The target is a carrier domain-containing protein from Corynebacterium, possibly just one domain of it. The site is mostly helical, with a hydrophobic patch bordered by acidic side chains.

Target sequence: MAEQADQVAQKEQGALDDLMASLRVKVATLMNVEVTDLDEDEELMDQGLDSVRLVEVVSFLRDAGYQADFADLAEDSSLAAWRELLEELGEN

The starting design is a 65-residue, three-helix minibinder: SFRELRAGRSPAVRRIVRKIEMVYGDAVRRRNKIVSGRGTPAEIREYLENVSSLQRLIRQMKAAA

Computed backbone of the complex, before any changes:
């Protein structure tokens, strides 16, 4: 019982880690920068991400099974905040 | 959910957020028509107006926060 819960938790963390890695690449591509240029704690909308590209980000997250709302992502558009949001939402 | 844990959204901010989500929904529907080849020039113009509105509404949301 405890071993099964640990395996599920590790799987979910690994999936979110993989999603965040893909999201960083997606965002860097949309912004025409390198992944290493992204500051995890600064808002991406202050680093060059506009609302057109944010529509694409929401689409990407929803295709991955996360029902993220556009306004929530825009309110704090840092990657750190987005990770917290995705942890709360979980995959549908 | 993150939505439910966003303590402190004022009534003014909540109104702006509702507008954002409505305009976002319209933008997505128009984008989907355009990328599927069913978009007219008028549909493309409406999409661009939706996106401009989103940018403006986001600024309003942050100013009201």
């Amino acid at each position: 019982m405890a071993e099964q819960a640990d395996q599920v938790a590790q799987k979910e963390q690994g999936a979110l880690d993989d999603l965040m890695a893909s999201l960083r690449v997606k965002v860097a591509t949309l912004m025409n920068v390198e992944v290493t240029d992204l500051d995890e704690d600064e808002e991406l909308m202050d680093q060059g991400l506009d609302s057109v590209r944010l529509v694409e980000v929401v689409s990407f997250l929803r295709d991955a099974g996360y029902q993220a709302d556009f306004a929530d992502l825009a309110e704090d558009s840092s990657l750190a905040a987005w990770r917290e949001l995705l942890e709360e939402l979980g995959e549908n | 959910s993150f939505r439910e844990l966003r303590a402190g959204r004022s009534p003014a901010v909540r109104r702006i957020v509702r507008k954002i989500e409505m305009v976002y929904g319209d933008a997505v529907r128009r984008r989907n028509k355009i990328v599927s080849g069913r978009g007219t020039p008028a549909e493309i113009r409406e999409y661009l107006e939706n996106v401009s509105s989103l940018q403006r509404l986001i600024r309003q949301m942050k100013a009201a926060a």

Every structure and binding effect here is computed, and none is measured in a laboratory. Each mutant is compared with the baseline, the best design so far. Target residues are labelled as such, and all others belong to the binder.

The first mutant is R3P/V28E. R3 in helix 1 forms a salt bridge with target D69, while V28 in helix 2 grazes target V55. In the prediction, the pair appears to compromise binding severely, and is dropped. No reliable binding pose emerges. Proline may disturb the helix, or glutamate may sit badly beside a hydrophobic surface.

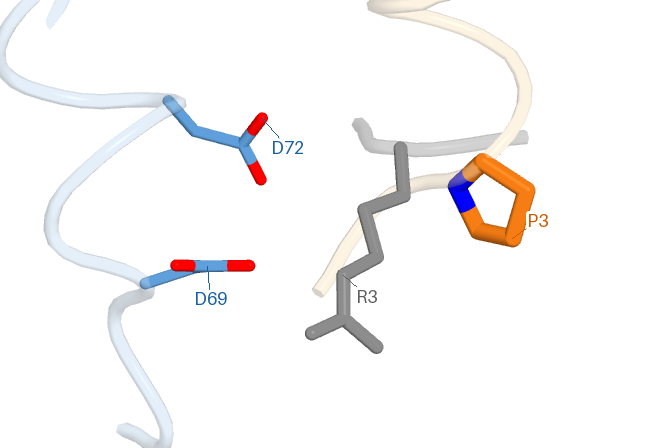
R3P near target D69 and D72, with the old side chain gray, the new one orange and target residues blue. The close-ups each come from a single predicted structure, whose polar contacts are dashed; the text counts only contacts that most of the models share.

V51T/M61F alters helix 3. V51 rests on target V52 and hydrogen-bonds through its backbone to target S51, while M61 lies against target A74 and E75. The modelled complex appears far less stable than the baseline. Its geometry is uncertain, and either added polarity or aromatic bulk could be responsible.

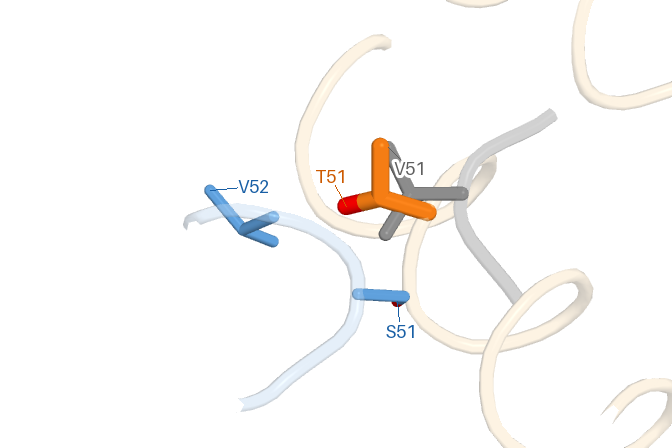
V51T beside target S51 and V52.

L54T replaces a helix 3 leucine that leans on target F70. The change is predicted to hurt binding badly, leaving no trustworthy pose. Threonine is probably too short and polar to cover the aromatic ring.

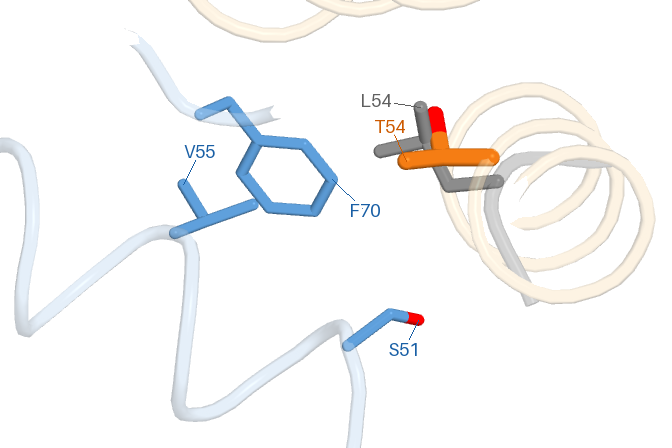
L54T overlaid on the baseline pose, with target S51, V55 and F70.

One turn along, I58E replaces an isoleucine nestled among target M45, F70 and A74. The computed grip loosens greatly, and the binder has no dependable placement. A likely cause is the cost of stripping water from a charge to bury it among nonpolar groups.

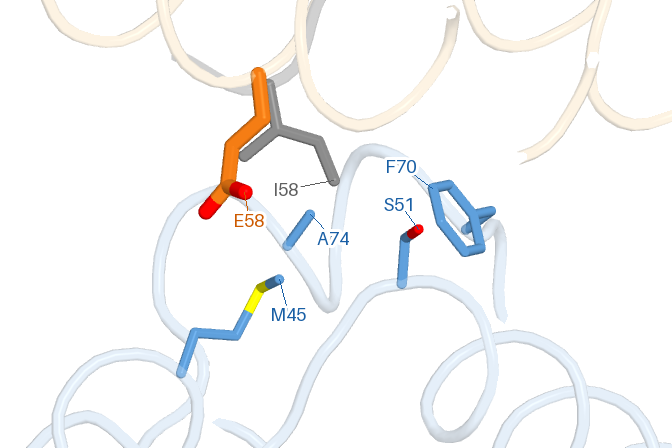
I58E overlaid on the baseline pose, with target M45, F70 and A74.

F2L/Q55R changes two helices. F2 contacts target D72 and L85, while Q55 hydrogen-bonds to both backbone and side chain of target S51. The prediction flags a possible large affinity loss. Without a credible pose, the missing ring cannot be weighed against the missing amide.

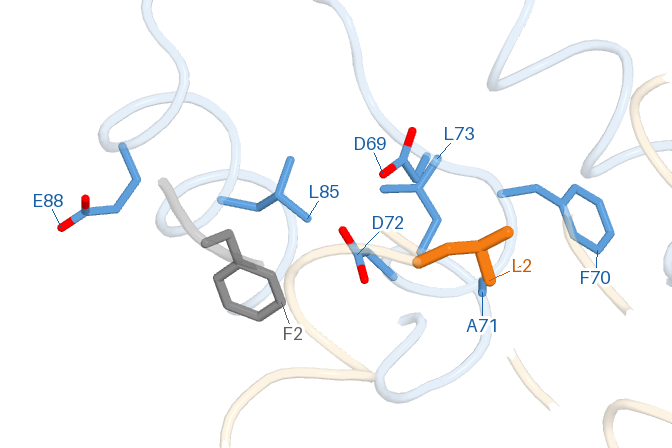
F2L overlaid on the baseline pose, with target residues including D72, L85 and E88.

R9K changes a loop arginine that bridges target D72 and E75. With lysine, the binder is expected to bind less avidly. K9 keeps only the bridge to target E75, and R6 also loses its bridge to target D72. Arginine's broad guanidinium group seems better able to span two acids than lysine's single amine.

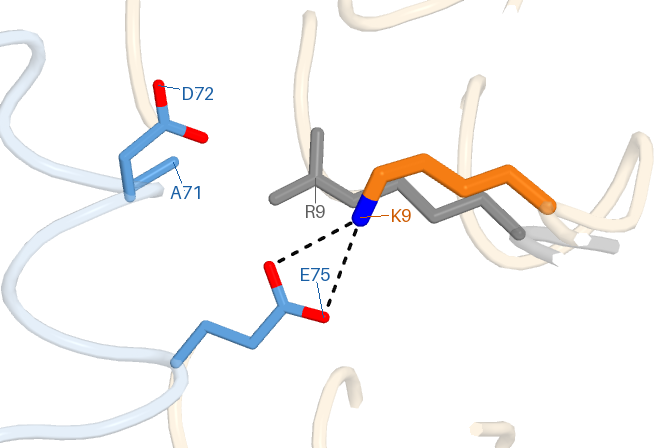
R9K with target A71, D72 and E75.

R3Y, still on the starting design, replaces the arginine paired with target D69. In the model, it appears to boost binding, and it joins the baseline. Y3 only brushes target E88, but F2 gains contact with target L89, L5 meets target E75, and R6 takes over the bridge to target D69. K62 loses a hydrogen bond to the backbone of target A74. The benefit may come from helix 1 settling differently.

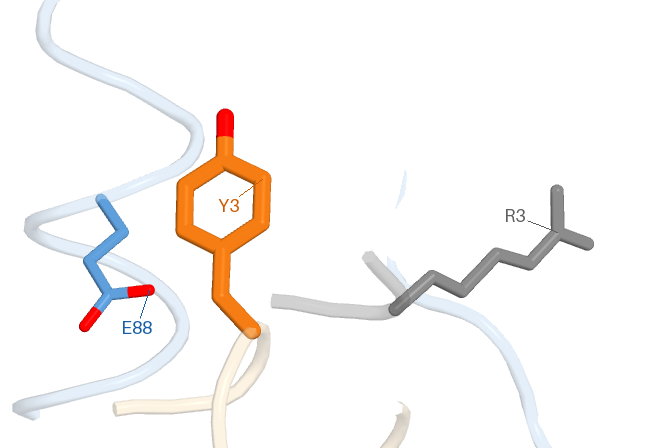
R3Y near target E88, with the old binder overlaid on the new pose.

S1A/R9Y changes a serine that skims target E84 and E88, along with the arginine bridging target D72 and E75. The predicted complex is much less stable than the baseline. A1 has no lasting contact, Y9 merely rests on target E75, and F2, L5 and R6 each lose an interaction. The missing charge is a plausible cause, though S1A may contribute.

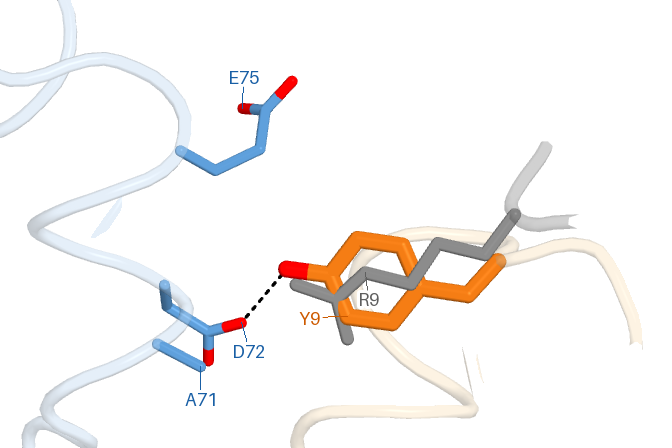
R9Y with target A71, D72 and E75.

F2Q/Y24E exchanges two aromatics. F2 now lies against target L85, E88 and L89, and Y24 in helix 2 covers target V55, V58 and F70. Together the changes hurt predicted binding severely. Q2 only grazes target D72, E24 retains just target F70, and L5 and E21 also lose contacts. Polar side chains probably cannot replace the rings' hydrophobic coverage.

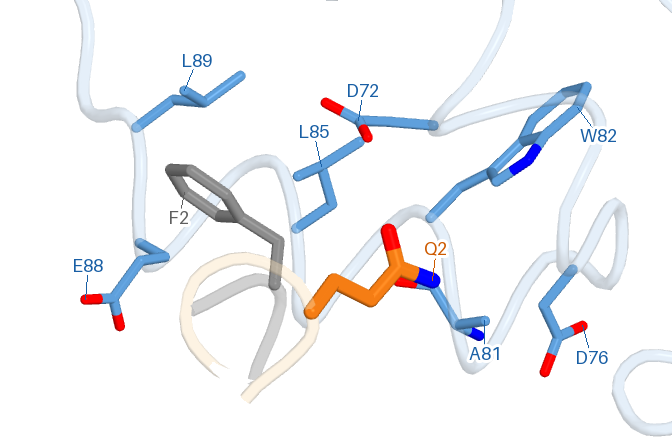
F2Q with target residues including D72, L85, E88 and L89.

F2L/R9K changes that same ring, beside target L85, E88 and L89, and the arginine between target D72 and E75. The modelled grip loosens. L2 finds no steady partner, K9 bridges only target E75, and L5 loses its contact there. Since R9K alone also lowered predicted binding, leucine's share is unclear.

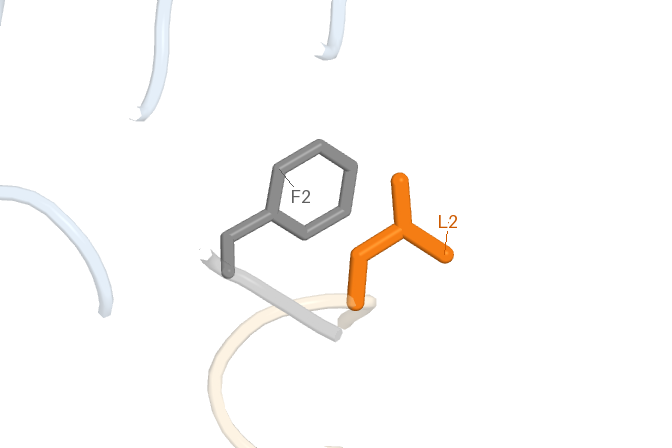
F2L with the old binder overlaid on the new pose and no target residue close enough to draw.

S36A changes a helix 2 serine with no persistent target contact. The prediction suggests little or no effect on affinity, so the baseline keeps serine. Alanine makes no steady contact either, presumably because the position lies outside the interface.

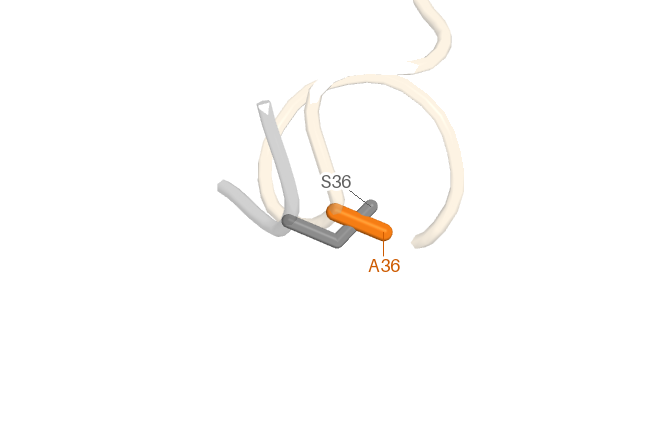
S36A, with no target residue near enough to show.

R31P replaces a helix 2 arginine paired with target E56. The binder is predicted to bind far less avidly, and no reliable pose is found. Proline removes the charge and lacks the backbone NH that a helix uses, so it may also distort the scaffold.

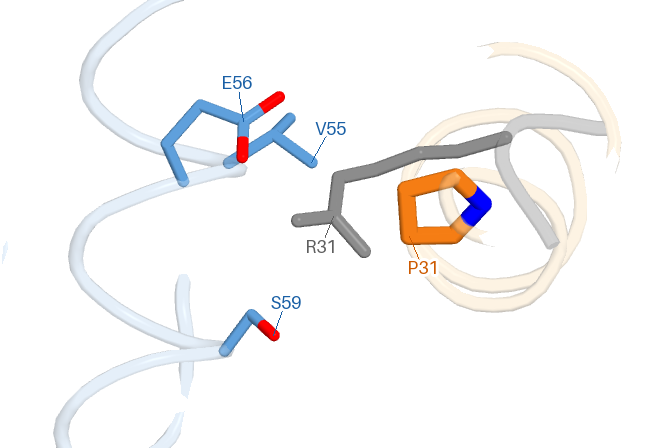
R31P overlaid on the baseline pose, with target V55, E56 and S59.

Y24Q/Q55H changes the ring over target V55, V58 and F70 and the amide bonded to target S51. In the calculation, the pair appears to compromise binding heavily. The binder cannot be placed with confidence, so lost packing, altered hydrogen bonding or both could be the cause.

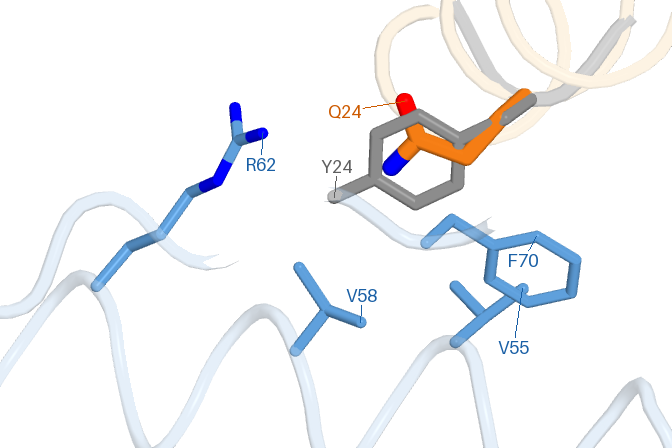
Y24Q overlaid on the baseline pose, with target V55, V58, R62 and F70.

Y3F removes the hydroxyl from the tyrosine that brushes target E88. The computed complex appears far less stable than the baseline. F3 touches that glutamate just as lightly, but F2 loses its backbone hydrogen bond to target E88, and L5 leaves target E75. The hydroxyl may help position helix 1, although the contacts at position 3 do not explain so large an effect.

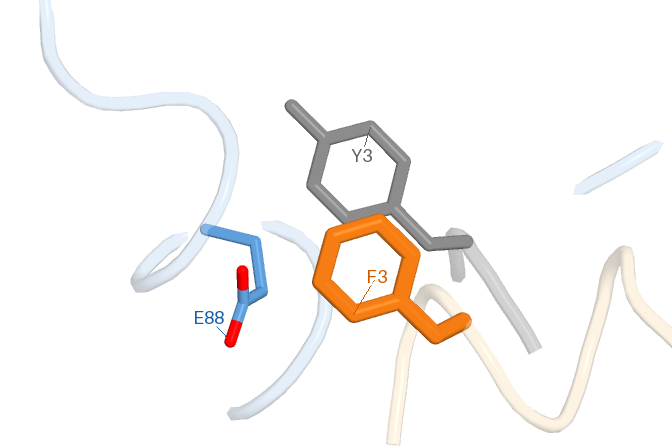
Y3F beside target E88.

R9M puts an uncharged chain in place of the arginine bridging target D72 and E75. The change hurts modelled binding greatly. M9 holds no steady contact, and F2 and L5 lose interactions too. With lysine costing less than methionine, both positive charge and arginine's shape seem to matter.

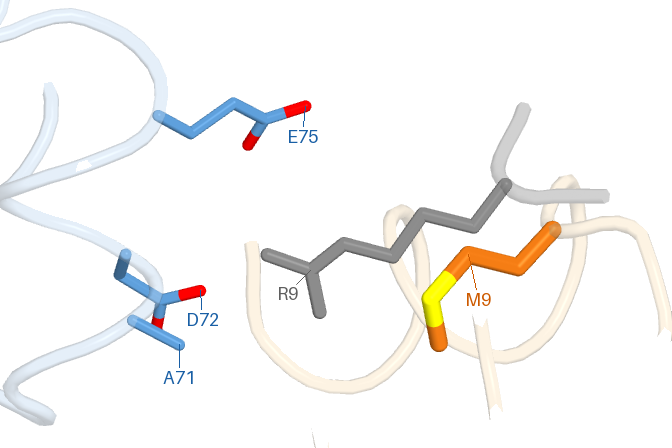
R9M with target A71, D72 and E75.

S1R replaces the terminal serine that skims target E84 and E88. The predicted grip loosens. R1 engages neither acid steadily, while F2 loses packing against target L89 and E21 against target A71. A positive charge near acids apparently offers little unless it is positioned to pair with them.

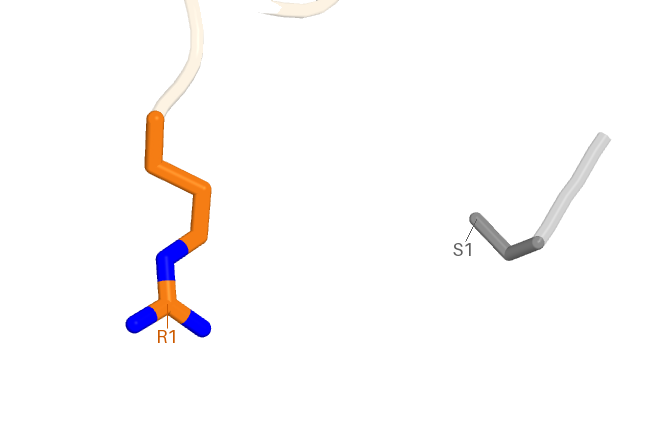
S1R with the old binder overlaid on the new pose and no target residue within drawing range.

R31H revisits the arginine paired with target E56. The model flags a possible affinity loss. H31 makes no lasting contact, probably because histidine is shorter and mostly neutral. The penalty is milder than proline's, consistent with losing a salt bridge while sparing the helix.

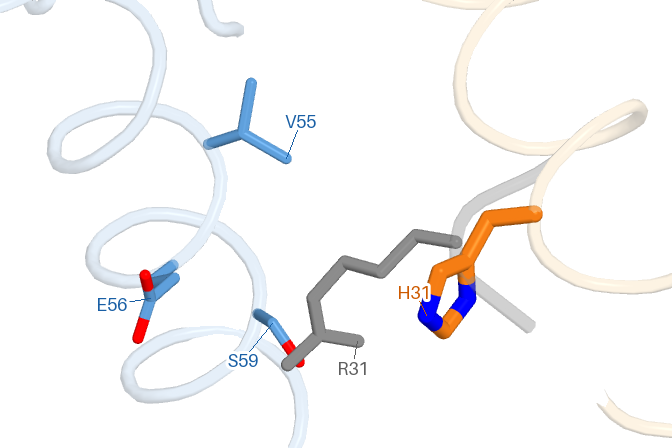
R31H with target V55, E56 and S59.

L54V puts another hydrophobic residue where leucine meets target F70. The binder is expected to bind much less avidly, and its pose is unresolved. Valine and threonine are both short and beta-branched, so reach and helix preference may matter here beyond polarity alone.

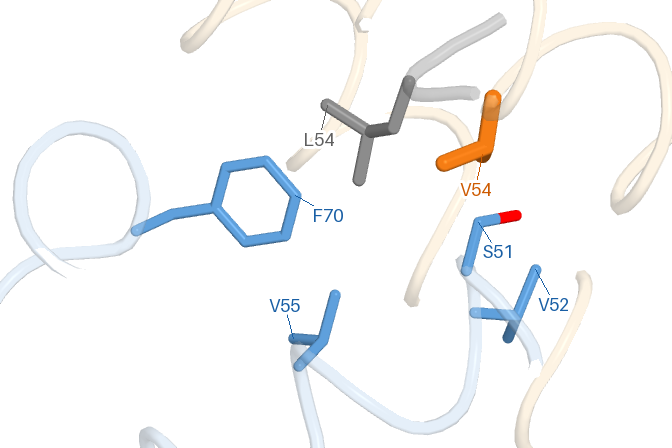
L54V with target S51, V52, V55 and F70.

E21R/V51A changes helices 2 and 3. E21 hydrogen-bonds to the backbone of target F70 and A71 and rests on the latter, but sits near the like charge of target D69. V51 contacts target S51 and V52. In the prediction, the pair appears to boost binding, and both changes are kept. R21 trades the old contacts for salt bridges to target D69 and D72, while R6 gives up its bridge to target D69. A51 keeps the backbone hydrogen bond to target S51 but loses the packing on target V52. Turning repulsion into attraction is the likely benefit, though neither change is tested alone.

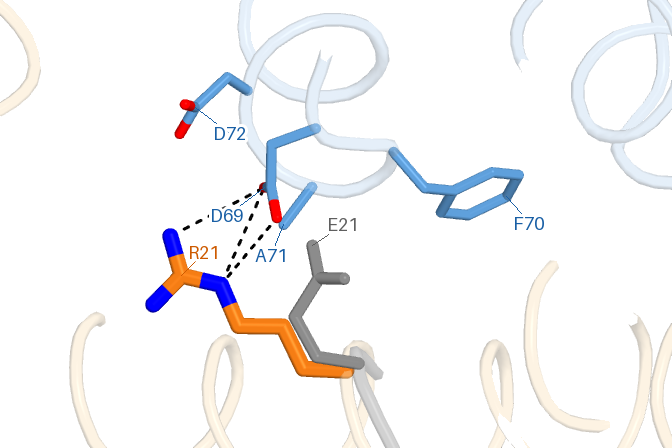
E21R with target D69, F70, A71 and D72.

The best design overall carries R3Y/E21R/V51A. It is predicted to bind far better than the start, with a confidently modelled interface.

Final sequence: SFYELRAGRSPAVRRIVRKIRMVYGDAVRRRNKIVSGRGTPAEIREYLENASSLQRLIRQMKAAA

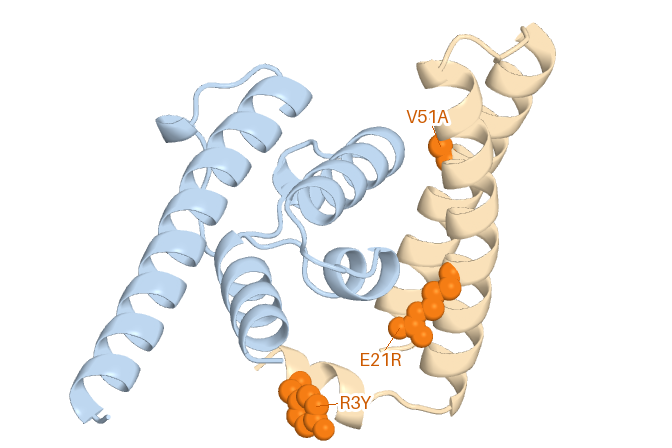
The final complex, with the target pale blue, the binder pale orange and side chains that differ from the start as orange spheres.

Against this target, the predictions favor a hydrophobic center edged with positive charge. I20, Y24, L54 and I58 surround target F70, with V17 and M61 extending the packing. Leucine is preferred at 54 and a nonpolar side chain at 58. Aromatics at 2 and 24 and glutamine at 55 look worth keeping, though that evidence comes from paired changes. Position 3 favors tyrosine despite its scant contact, and 51 accepts alanine alongside R21.

Around the center, the modelled interface favors arginine at 9 for target D72 and E75, at 31 for target E56, and probably at 21 for target D69 and D72. R6 and K62 add bridges to target D72 and E43, respectively. The predictions argue against proline in the helices, acids facing the hydrophobic patch, short branched residues at 54 and arginine at 1. They also counsel care with conservative changes, since R9K, Y3F and L54V each weaken computed binding.